A binder for this site on the ATP-cone domain-containing protein from Bacteria candidate phyla faced a mixed chemical problem. Lysines and arginines lay among histidines and nonpolar side chains on a largely helical surface, and covering those charges meant replacing the water around them with suitable partners.

Target sequence: MTHVVKASGAIQNYSAEKHRRSIQRSLYAVHVKAAVAHEITDKILHACHSWRENKAEVTTLDLKTFTIKQLTHYDKDAAMVYKKHKDIW

Starting nanobody (VHH) sequence: QVQLVETGGGLVQPGGSLKLSCAASGSTFSLFGMGWYRQAPGKQRELVATMNQFGFAISEDSVKGRFTISRDNAKNTVYLQMNSLKPEDTAVYYCNADSDDFFGPDYWGQGTQVTVSS

Predicted complex (target, then binder):
């Protein structure tokens, strides 16, 4: 299980459920229909699992950067929404 | 810990309006992104609208122009104003509070039923 170091210094476990919702918000924001949004989200989460499988720790920034890169492959507008939403949080 | 209580659901005719409220208690409300999700029978729970702690809002396409999310940090409350309601808006509406996209728990209310029928 990949442990994550937050900016506060706290270590917490990654939550695929929360990550799924963050991706889906961005896809819905750019009018992607639910069935397609679920398919894209599943593919990104699968890629994320493979990417982090051999890592002991990843940061919030690592996950954000990975997610933006993946979204860009599927929908550039969703990637931009994801980036802007995270930049102001 | 945050507890969320939704109110304002009910039965309404097509074209009608409802305003949902979600009162939060516990931790500092102003630090959370707040959102409304809905679940119709036999369907997955889906995003309706969210608003981060700075007021940036995102909504699902089918509700844009009809539903408005707002928040009042002084009252620890988030609202969903629903106008021009359609039968396809029938669902249980859930309030959510979340401070992080990747880690830790989030908080959900028990839900409030909205039924739109003639």
């Amino acid at each position: 299980m990949t442990h994550v170091v937050k900016a506060s210094g706290a270590i917490q476990n990654y939550s695929a459920e929360k990550h799924r919702r963050s991706i889906q918000r961005s896809l819905y924001a750019v009018h992607v229909k639910a069935a397609v949004a679920h398919e894209i989200t599943d593919k990104i989460l699968h890629a994320c699992h493979s990417w982090r499988e051999n890592k002991a720790e990843v940061t919030t920034l690592d996950l954000k950067t990975f997610t933006i890169k993946q979204l860009t492959h599927y929908d550039k507008d969703a990637a931009m929404v994801y980036k802007k939403h995270k930049d102001i949080w | 810990q945050v507890q969320l209580v939704e109110t304002g659901g009910g039965l309404v005719q097509p074209g009608g309006s409802l305003k949902l409220s979600c009162a939060a208690s516990g931790s500092t409300f102003s630090l959370f992104g707040m959102g409304w999700y809905r679940q119709a029978p036999g369907k997955q729970r889906e995003l309706v609208a969210t608003m981060n702690q700075f007021g940036f809002a995102i909504s699902e396409d089918s509700v844009k122009g009809r539903f408005t999310i707002s928040r009042d940090n002084a009252k620890n409350t988030v609202y969903l104003q629903m106008n021009s309601l359609k039968p396809e808006d029938t669902a249980v509406y859930y309030c959510n509070a979340d401070s992080d996209d990747f880690f830790g728990p989030d908080y959900w209310g028990q839900g409030t039923q909205v039924t739109v029928s003639s």

Residues were numbered sequentially along each chain, not by an antibody scheme, and all edits were in the binder. Nothing was measured at the bench: the structures and every change in binding were computed predictions.

## Trial 1: positions 54, 56, 59 and 102

The edits were phenylalanine 54 to leucine, phenylalanine 56 to proline, serine 59 to alanine and phenylalanine 102 to leucine. In CDR2, both rings had rested on target Ile88, Phe54 also on Trp89, while Ser59 grazed Tyr28. In CDR3, Phe102 had packed against target His19, Thr60 and Leu63 and hydrogen-bonded, backbone to backbone, with Ser15.

Together they were predicted to diminish binding, so the starting nanobody remained the working design. No reliable pose emerged; losing aromatic surface from both loops may have contributed.

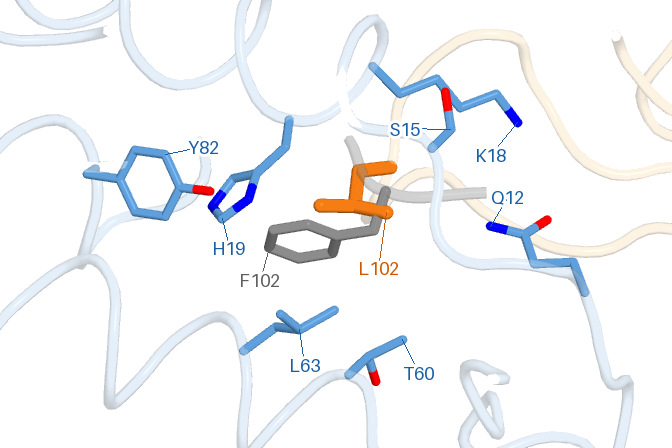
Phenylalanine 102 to leucine near target His19, Thr60 and Leu63, with the old side chain gray, the new one orange and target residues blue. Here and below, any dashes link polar atoms that lie close in one sampled model; the discussion ignores those that don't recur across predictions.

## Trial 2: positions 102 and 103

This trial changed phenylalanine 102 to isoleucine and phenylalanine 103 to glycine. Next to Phe102 and its His19 patch on the target, Phe103 had covered target Val4, Lys6 and Gln12, its backbone bonded to Lys18.

The pair was predicted to diminish binding and was dropped. Its placement was uncertain. Isoleucine could hardly mimic a flat ring, and glycine may have loosened the loop.

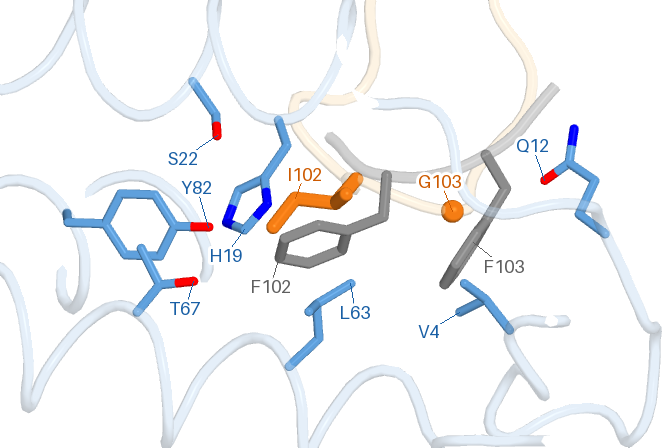
Phenylalanine 102 to isoleucine and phenylalanine 103 to glycine near target Val4, Gln12, His19 and Leu63.

## Trial 3: positions 102 and 103

The same rings, lying on target Leu63 and Val4 respectively, were edited differently: phenylalanine 102 to leucine and phenylalanine 103 to aspartate.

Diminished binding was predicted, and neither edit was kept. Without a dependable pose, there was no evidence that the aspartate reached target Lys6, and a charge beside target Val4 might have been costly.

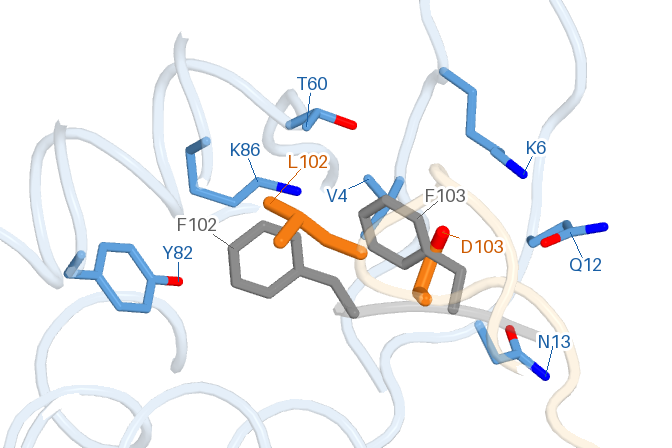
Phenylalanine 102 to leucine and phenylalanine 103 to aspartate, overlaid on the earlier pose near target Val4, Lys6 and Thr60.

## Trial 4: positions 52, 102 and 103

Here the edits were asparagine 52 to serine, phenylalanine 102 to glutamate and phenylalanine 103 to tyrosine. Asn52 had leaned on target Trp89, and the rings on the patches around target Leu63 and Val4.

This set was predicted to diminish binding and was discarded. No bound arrangement was convincing. Burying glutamate against target Leu63 seemed a likelier liability than the added hydroxyl at 103.

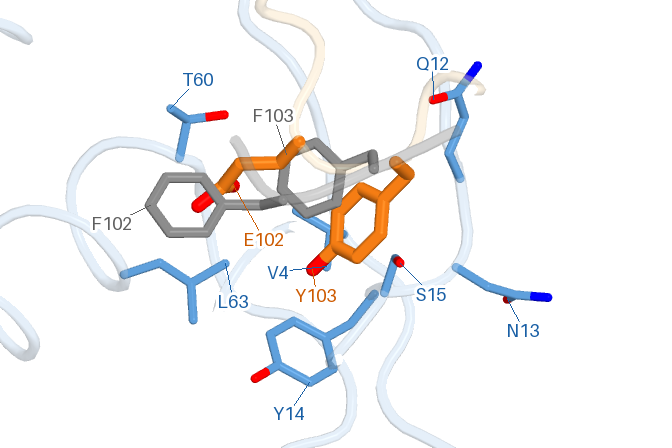
Phenylalanine 102 to glutamate and phenylalanine 103 to tyrosine, overlaid on the earlier pose near target Val4, Gln12, Thr60 and Leu63.

## Trial 5: positions 56 and 102

Phenylalanine 56 to threonine replaced a ring touching target Ile88, and phenylalanine 102 to glutamate replaced the one against His19, Thr60 and Leu63.

The prediction was for diminished binding, leaving the working design unchanged. The complex was poorly defined, perhaps because both edits put polar groups against nonpolar surface.

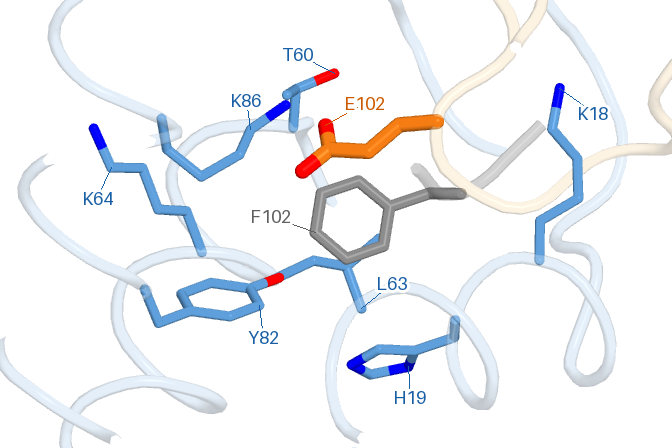
Phenylalanine 102 to glutamate, overlaid on the earlier pose near target His19, Thr60 and Leu63.

## Trial 6: positions 53, 100 and 102

This trial combined glutamine 53 to threonine, aspartate 100 to proline and phenylalanine 102 to leucine. Gln53 had brushed target Trp89, the Asp100 backbone had bonded to target Lys18, and Phe102 had lain against target His19.

The combination was predicted to diminish binding and was set aside. It had no trustworthy pose. Besides the lost ring, proline's restricted backbone may have distorted CDR3.

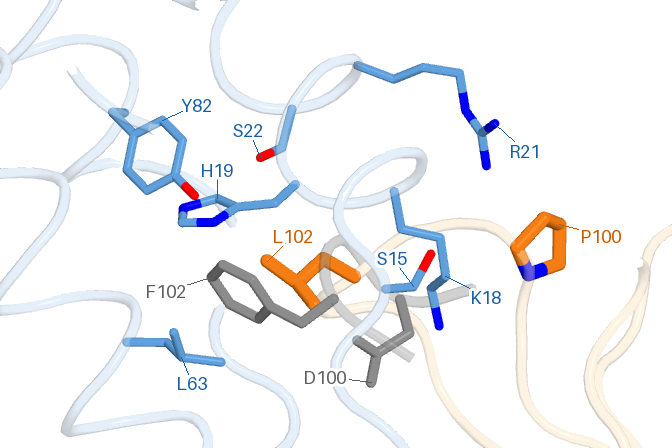
Phenylalanine 102 to leucine and aspartate 100 to proline near target Lys18, His19 and Leu63.

## Trial 7: positions 59 and 98

The edits were serine 59 to glycine and aspartate 98 to glycine. Ser59 had only skimmed target Tyr28, whereas Asp98 had formed salt bridges with target Lys18 and Arg21.

Binding was predicted to diminish, and the working design stood. The variant could not be placed reliably. Removing a carboxylate shared between positive side chains was the more plausible cause.

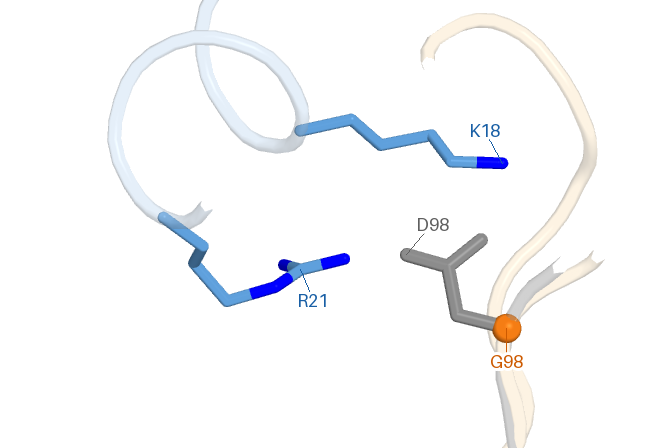
Aspartate 98 to glycine, overlaid on the earlier pose beside target Lys18 and Arg21.

## Trial 8: positions 54 and 56

Phenylalanine 54 to glutamine came with phenylalanine 56 to tyrosine. Both old rings had contacted target Ile88, and Phe54 also Trp89.

The pair was predicted to boost binding and entered the working design. Tyr56 kept the Ile88 packing, while Gln54 only brushed target Lys86, Ile88 and Trp89. Binder Asp101 exchanged a salt bridge with target Lys86 for a hydrogen bond to His85. More polar side chains may have suited this edge, though the contacts did not clearly explain the gain.

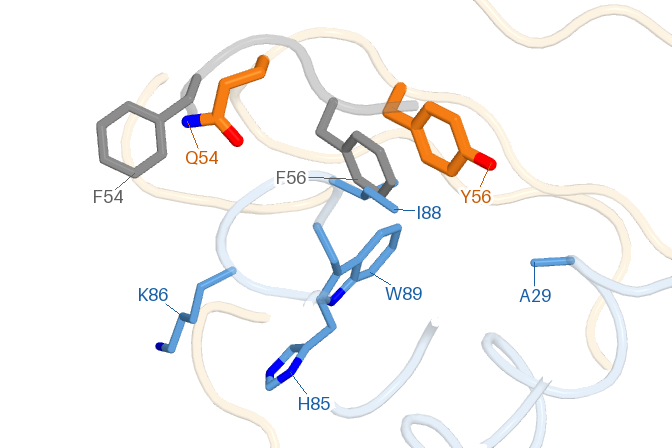
Phenylalanine 54 to glutamine and phenylalanine 56 to tyrosine near target Lys86, Ile88 and Trp89.

## Trial 9: positions 96 and 104

Next came asparagine 96 to tyrosine and glycine 104 to glutamate. Asn96 had grazed target Arg21, and the Gly104 backbone now bonded to target Gln12.

These edits were predicted to diminish binding sharply and were dropped. No credible pose remained. Either larger side chain could have crowded CDR3, and glycine permits backbone angles that glutamate resists.

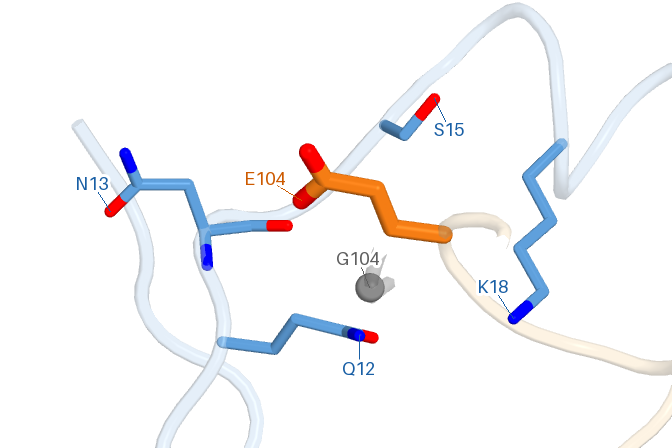
Glycine 104 to glutamate near target Gln12, Asn13 and Lys18.

## Trial 10: positions 58 and 96

Isoleucine 58 to leucine altered a side chain resting on target Arg25, Tyr28 and Ala29, and asparagine 96 to lysine altered one at the fringe of target Arg21.

Greatly diminished binding was predicted, so neither was retained. The pose was unresolved. Lysine might have been repelled by target Arg21, or leucine's different branching might have fitted the helix poorly.

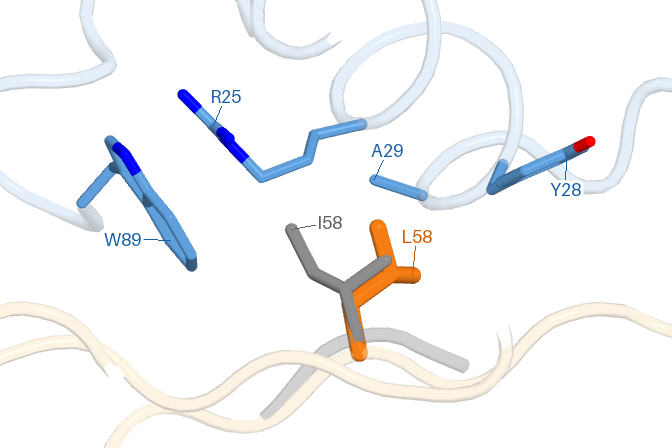
Isoleucine 58 to leucine, overlaid on the earlier pose near target Arg25, Tyr28 and Ala29.

## Trial 11: positions 54, 100, 102 and 104

The edits were glutamine 54 to serine, aspartate 100 to proline, phenylalanine 102 to isoleucine and glycine 104 to alanine. Gln54 had lightly touched the target's C-terminal end. The backbones at 100 and 104 had bonded to target Lys18 and Gln12, and Phe102's packing now included target Lys64.

The set was predicted to diminish binding severely and was discarded. No pose was dependable, possibly because CDR3 lost a ring and backbone freedom together.

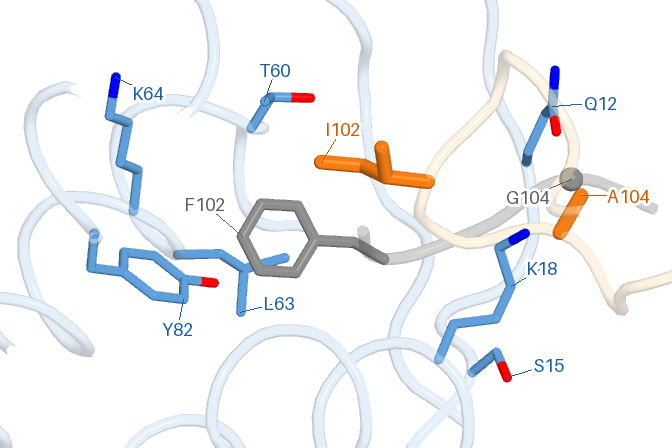
Phenylalanine 102 to isoleucine and glycine 104 to alanine, overlaid on the earlier pose near target Gln12, Lys18 and Leu63.

## Trial 12: positions 52, 100, 102 and 104

Asparagine 52 to serine accompanied aspartate 100 to proline, phenylalanine 102 to isoleucine and glycine 104 to alanine. Asn52 had packed on target Trp89 and bonded to the Ile88 backbone; the others had engaged target Lys18, His19 and Gln12, respectively.

A steep drop in binding was predicted, and the working design stayed. Placement was again uncertain. The CDR3 edits shared with trial 11 were the likely common cause.

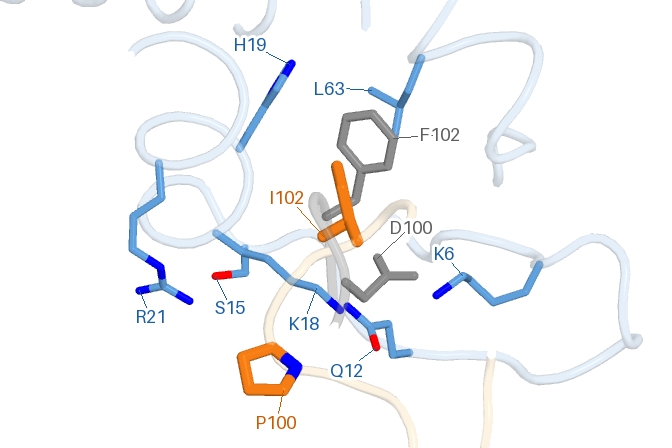
Phenylalanine 102 to isoleucine and aspartate 100 to proline near target Lys18, His19 and Leu63.

## Trial 13: positions 52, 56, 59 and 96

This trial made asparagine 52 to serine, tyrosine 56 to leucine, serine 59 to tyrosine and asparagine 96 to serine. Asn52 and Tyr56 had held target Ile88, while Ser59 and Asn96 had skimmed target Tyr28 and Arg21.

The group was predicted to diminish binding greatly and was not kept. With no reliable pose, the cause stayed open. Every replacement of Asn96 had accompanied a large loss, hinting that it supported the loop's shape.

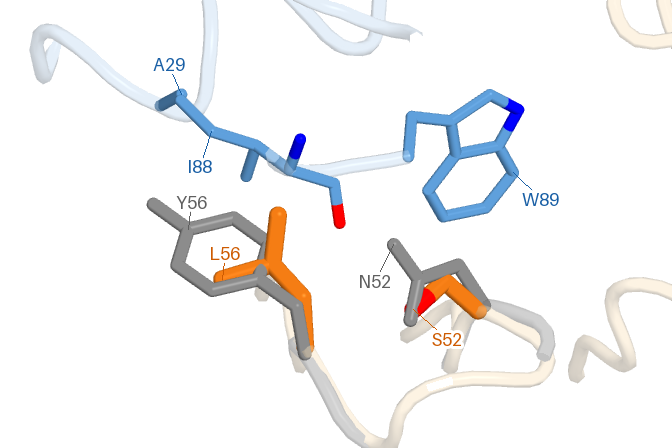
Asparagine 52 to serine and tyrosine 56 to leucine, overlaid on the earlier pose near target Ile88 and Trp89.

## Trial 14: positions 101 and 104

Aspartate 101 to arginine was paired with glycine 104 to threonine. Asp101 had salt-bridged target Arg25, contacted Ser22 and His85, and shared a backbone bond with His19. Gly104 had bonded to target Gln12.

Binding was predicted to diminish markedly, and both edits were dropped. No convincing complex emerged. Arginine could have repelled target Arg25, and branched threonine could have strained the loop.

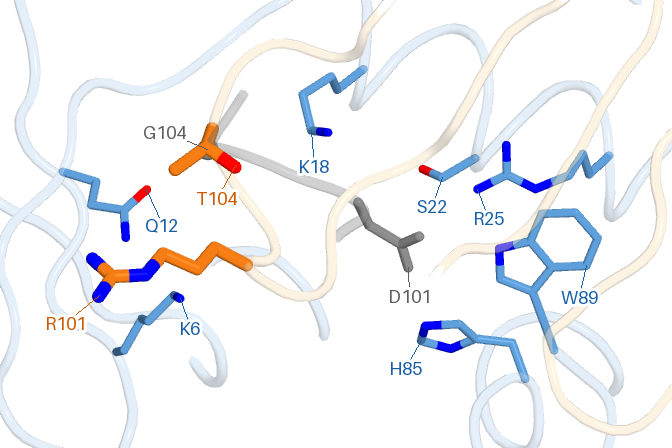
Aspartate 101 to arginine and glycine 104 to threonine, overlaid on the earlier pose near target Gln12, Arg25 and His85.

## Trial 15: positions 101, 102 and 103

The edits were aspartate 101 to valine, phenylalanine 102 to tyrosine and phenylalanine 103 to alanine. The old residues had engaged target Arg25 and His85, the His19 and Leu63 patch, and Val4, Lys6 and Gln12, respectively.

This combination was predicted to boost binding greatly and became the working design. Val101 retained only its backbone bond to target His19. Tyr102 kept most of the ring's packing and added a hydrogen bond to target Tyr82. Ala103 still touched target Val4 and Gln12 and bonded to Lys18. Binder Asp98 gained packing on target Lys18, while Asn52 and Tyr56 lost contacts with target Ile88. A ring at 102 with less bulk beside it may have seated the loop better, but no edit was isolated.

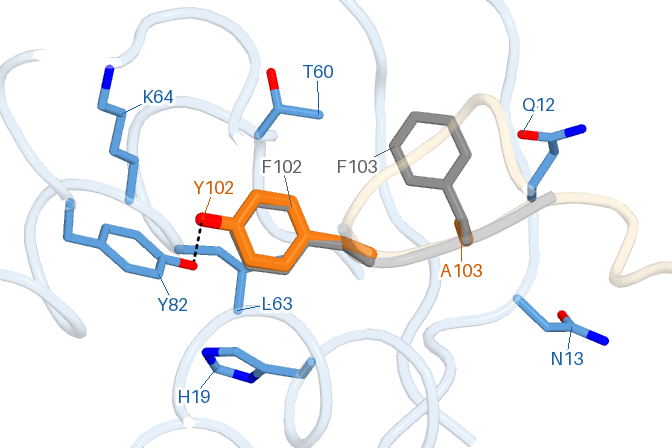
Phenylalanine 102 to tyrosine and phenylalanine 103 to alanine near target Gln12, His19, Leu63 and Tyr82.

## Trial 16: positions 33, 58, 101 and 102

Glycine 33 to isoleucine and isoleucine 58 to valine joined two reversions, valine 101 to aspartate and tyrosine 102 to phenylalanine. Gly33, in CDR1, had made no lasting contact, and Ile58 had touched target Arg25, Tyr28 and Ala29. Val101 had bonded to target His19, and Tyr102 to Tyr82.

The set was predicted to boost binding and was carried forward. Ile33 packed against target Arg25 and Trp89, while Val58 kept Arg25 and Ala29. Asp101 regained its bridge to target Arg25 and touched Ser22 and Trp89; Phe102 gave up target Tyr82 but recovered Lys64. Target Lys18 lost its packing with binder Asp98 and its bond to Gly104. Covering the arginine's hydrocarbon stem while pairing its charge plausibly outweighed those losses.

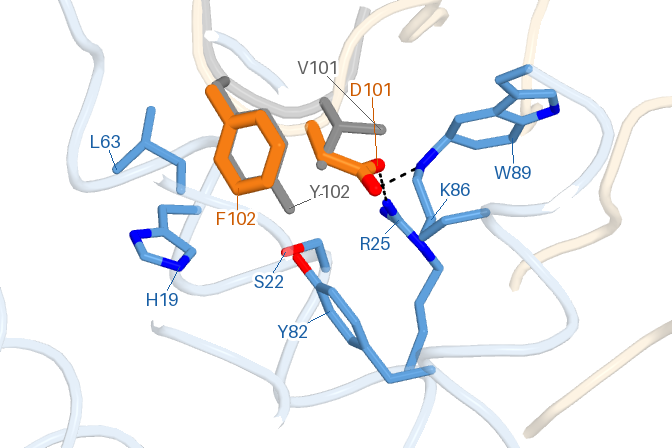
Tyrosine 102 to phenylalanine and valine 101 to aspartate near target His19, Arg25, Leu63 and Trp89.

## Trial 17: positions 101 and 104

Aspartate 101 to asparagine neutralized the partner of target Arg25, and glycine 104 to aspartate changed a residue that now only brushed target Gln12, Asn13 and Lys18.

The pair was predicted to diminish binding heavily and was discarded. Asp104 bridged target Lys6 and bonded through its backbone to Lys18, but Asn101 merely grazed Lys18. Binder Ala103, Pro105 and Asp106 all lost Lys18 contacts. Since uncharged valine had been tolerated at 101, a rearranged loop seemed a better explanation than lost charge alone.

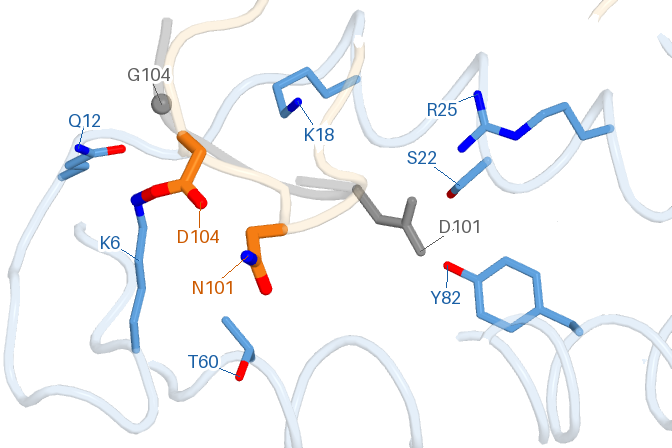
Aspartate 101 to asparagine and glycine 104 to aspartate near target Lys6, Lys18 and Arg25.

## Trial 18: positions 53, 102 and 104

The edits were glutamine 53 to lysine, phenylalanine 102 to leucine and glycine 104 to alanine. Gln53 and Gly104 had lightly touched target Trp89 and Lys18, respectively; Phe102 had spanned target His19, Thr60, Leu63 and Lys64.

Strongly diminished binding was predicted, and the working design held. Lys53 found no stable partner. Leu102 touched target Lys18, His19 and Leu63 but lost Thr60, Lys64 and the Ser15 backbone bond. The backbone bond to target Lys18 passed from Ala103 to Ala104. Binder Asn52 regained target Ile88 and Trp89, but framework bonds to target His38 and Tyr28 disappeared. CDR3 had probably shifted out of its seat.

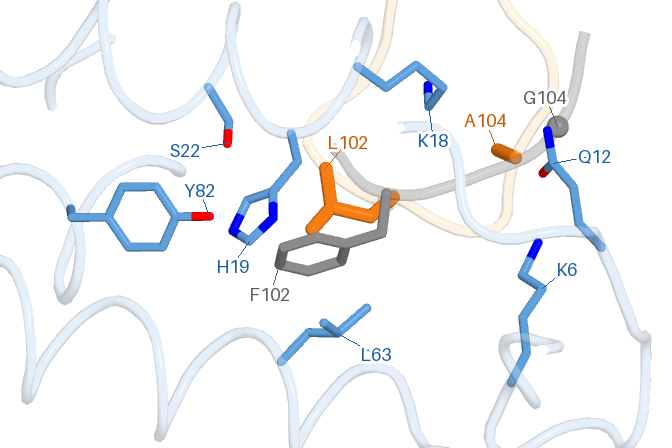
Phenylalanine 102 to leucine and glycine 104 to alanine near target Lys18, His19 and Leu63.

## What the predictions favored

The best design came from trial 16. It differed from the start at Ile33, Gln54, Tyr56, Val58 and Ala103, and was predicted to bind far better, with a confidently modelled interface.

Final nanobody sequence: QVQLVETGGGLVQPGGSLKLSCAASGSTFSLFIMGWYRQAPGKQRELVATMNQQGYAVSEDSVKGRFTISRDNAKNTVYLQMNSLKPEDTAVYYCNADSDDFAGPDYWGQGTQVTVSS

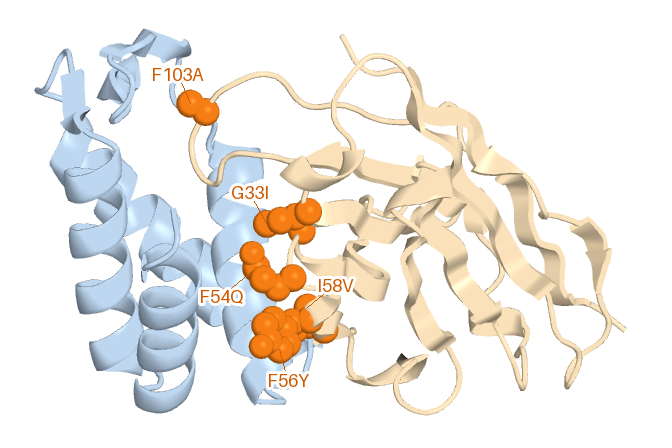
The final complex, with the target pale blue, the binder pale orange and side chains differing from the start as orange spheres.

Because edits always came in groups, preferences at single positions remained inferences. The predictions favored a CDR3 that met the target's positive charges with carboxylates: Asp98 at Lys18 and Arg21, Asp100 at Lys6, Asp106 at Arg21, and Asp101 at Arg25, though valine was tolerated at 101. Backbone hydrogen bonds to target Ser15, Lys18 and His19 completed that grip.

They also favored phenylalanine or tyrosine at binder position 102, against target His19, Thr60 and Leu63, with a small alanine at 103 and glycine at 104. Branched nonpolar side chains at 33 and 58 covered target Arg25. The framework contributed too, with Tyr37 on target Arg21, Leu47 and Glu60 on Tyr28, and polar contacts to His31, Lys33 and His38.

The edits to avoid, on these predictions, were a nonaromatic residue at 102, any side chain at 104, proline at 100, replacement of Asn52, Asn96 or Asp98, and new positive charge facing the target's arginines.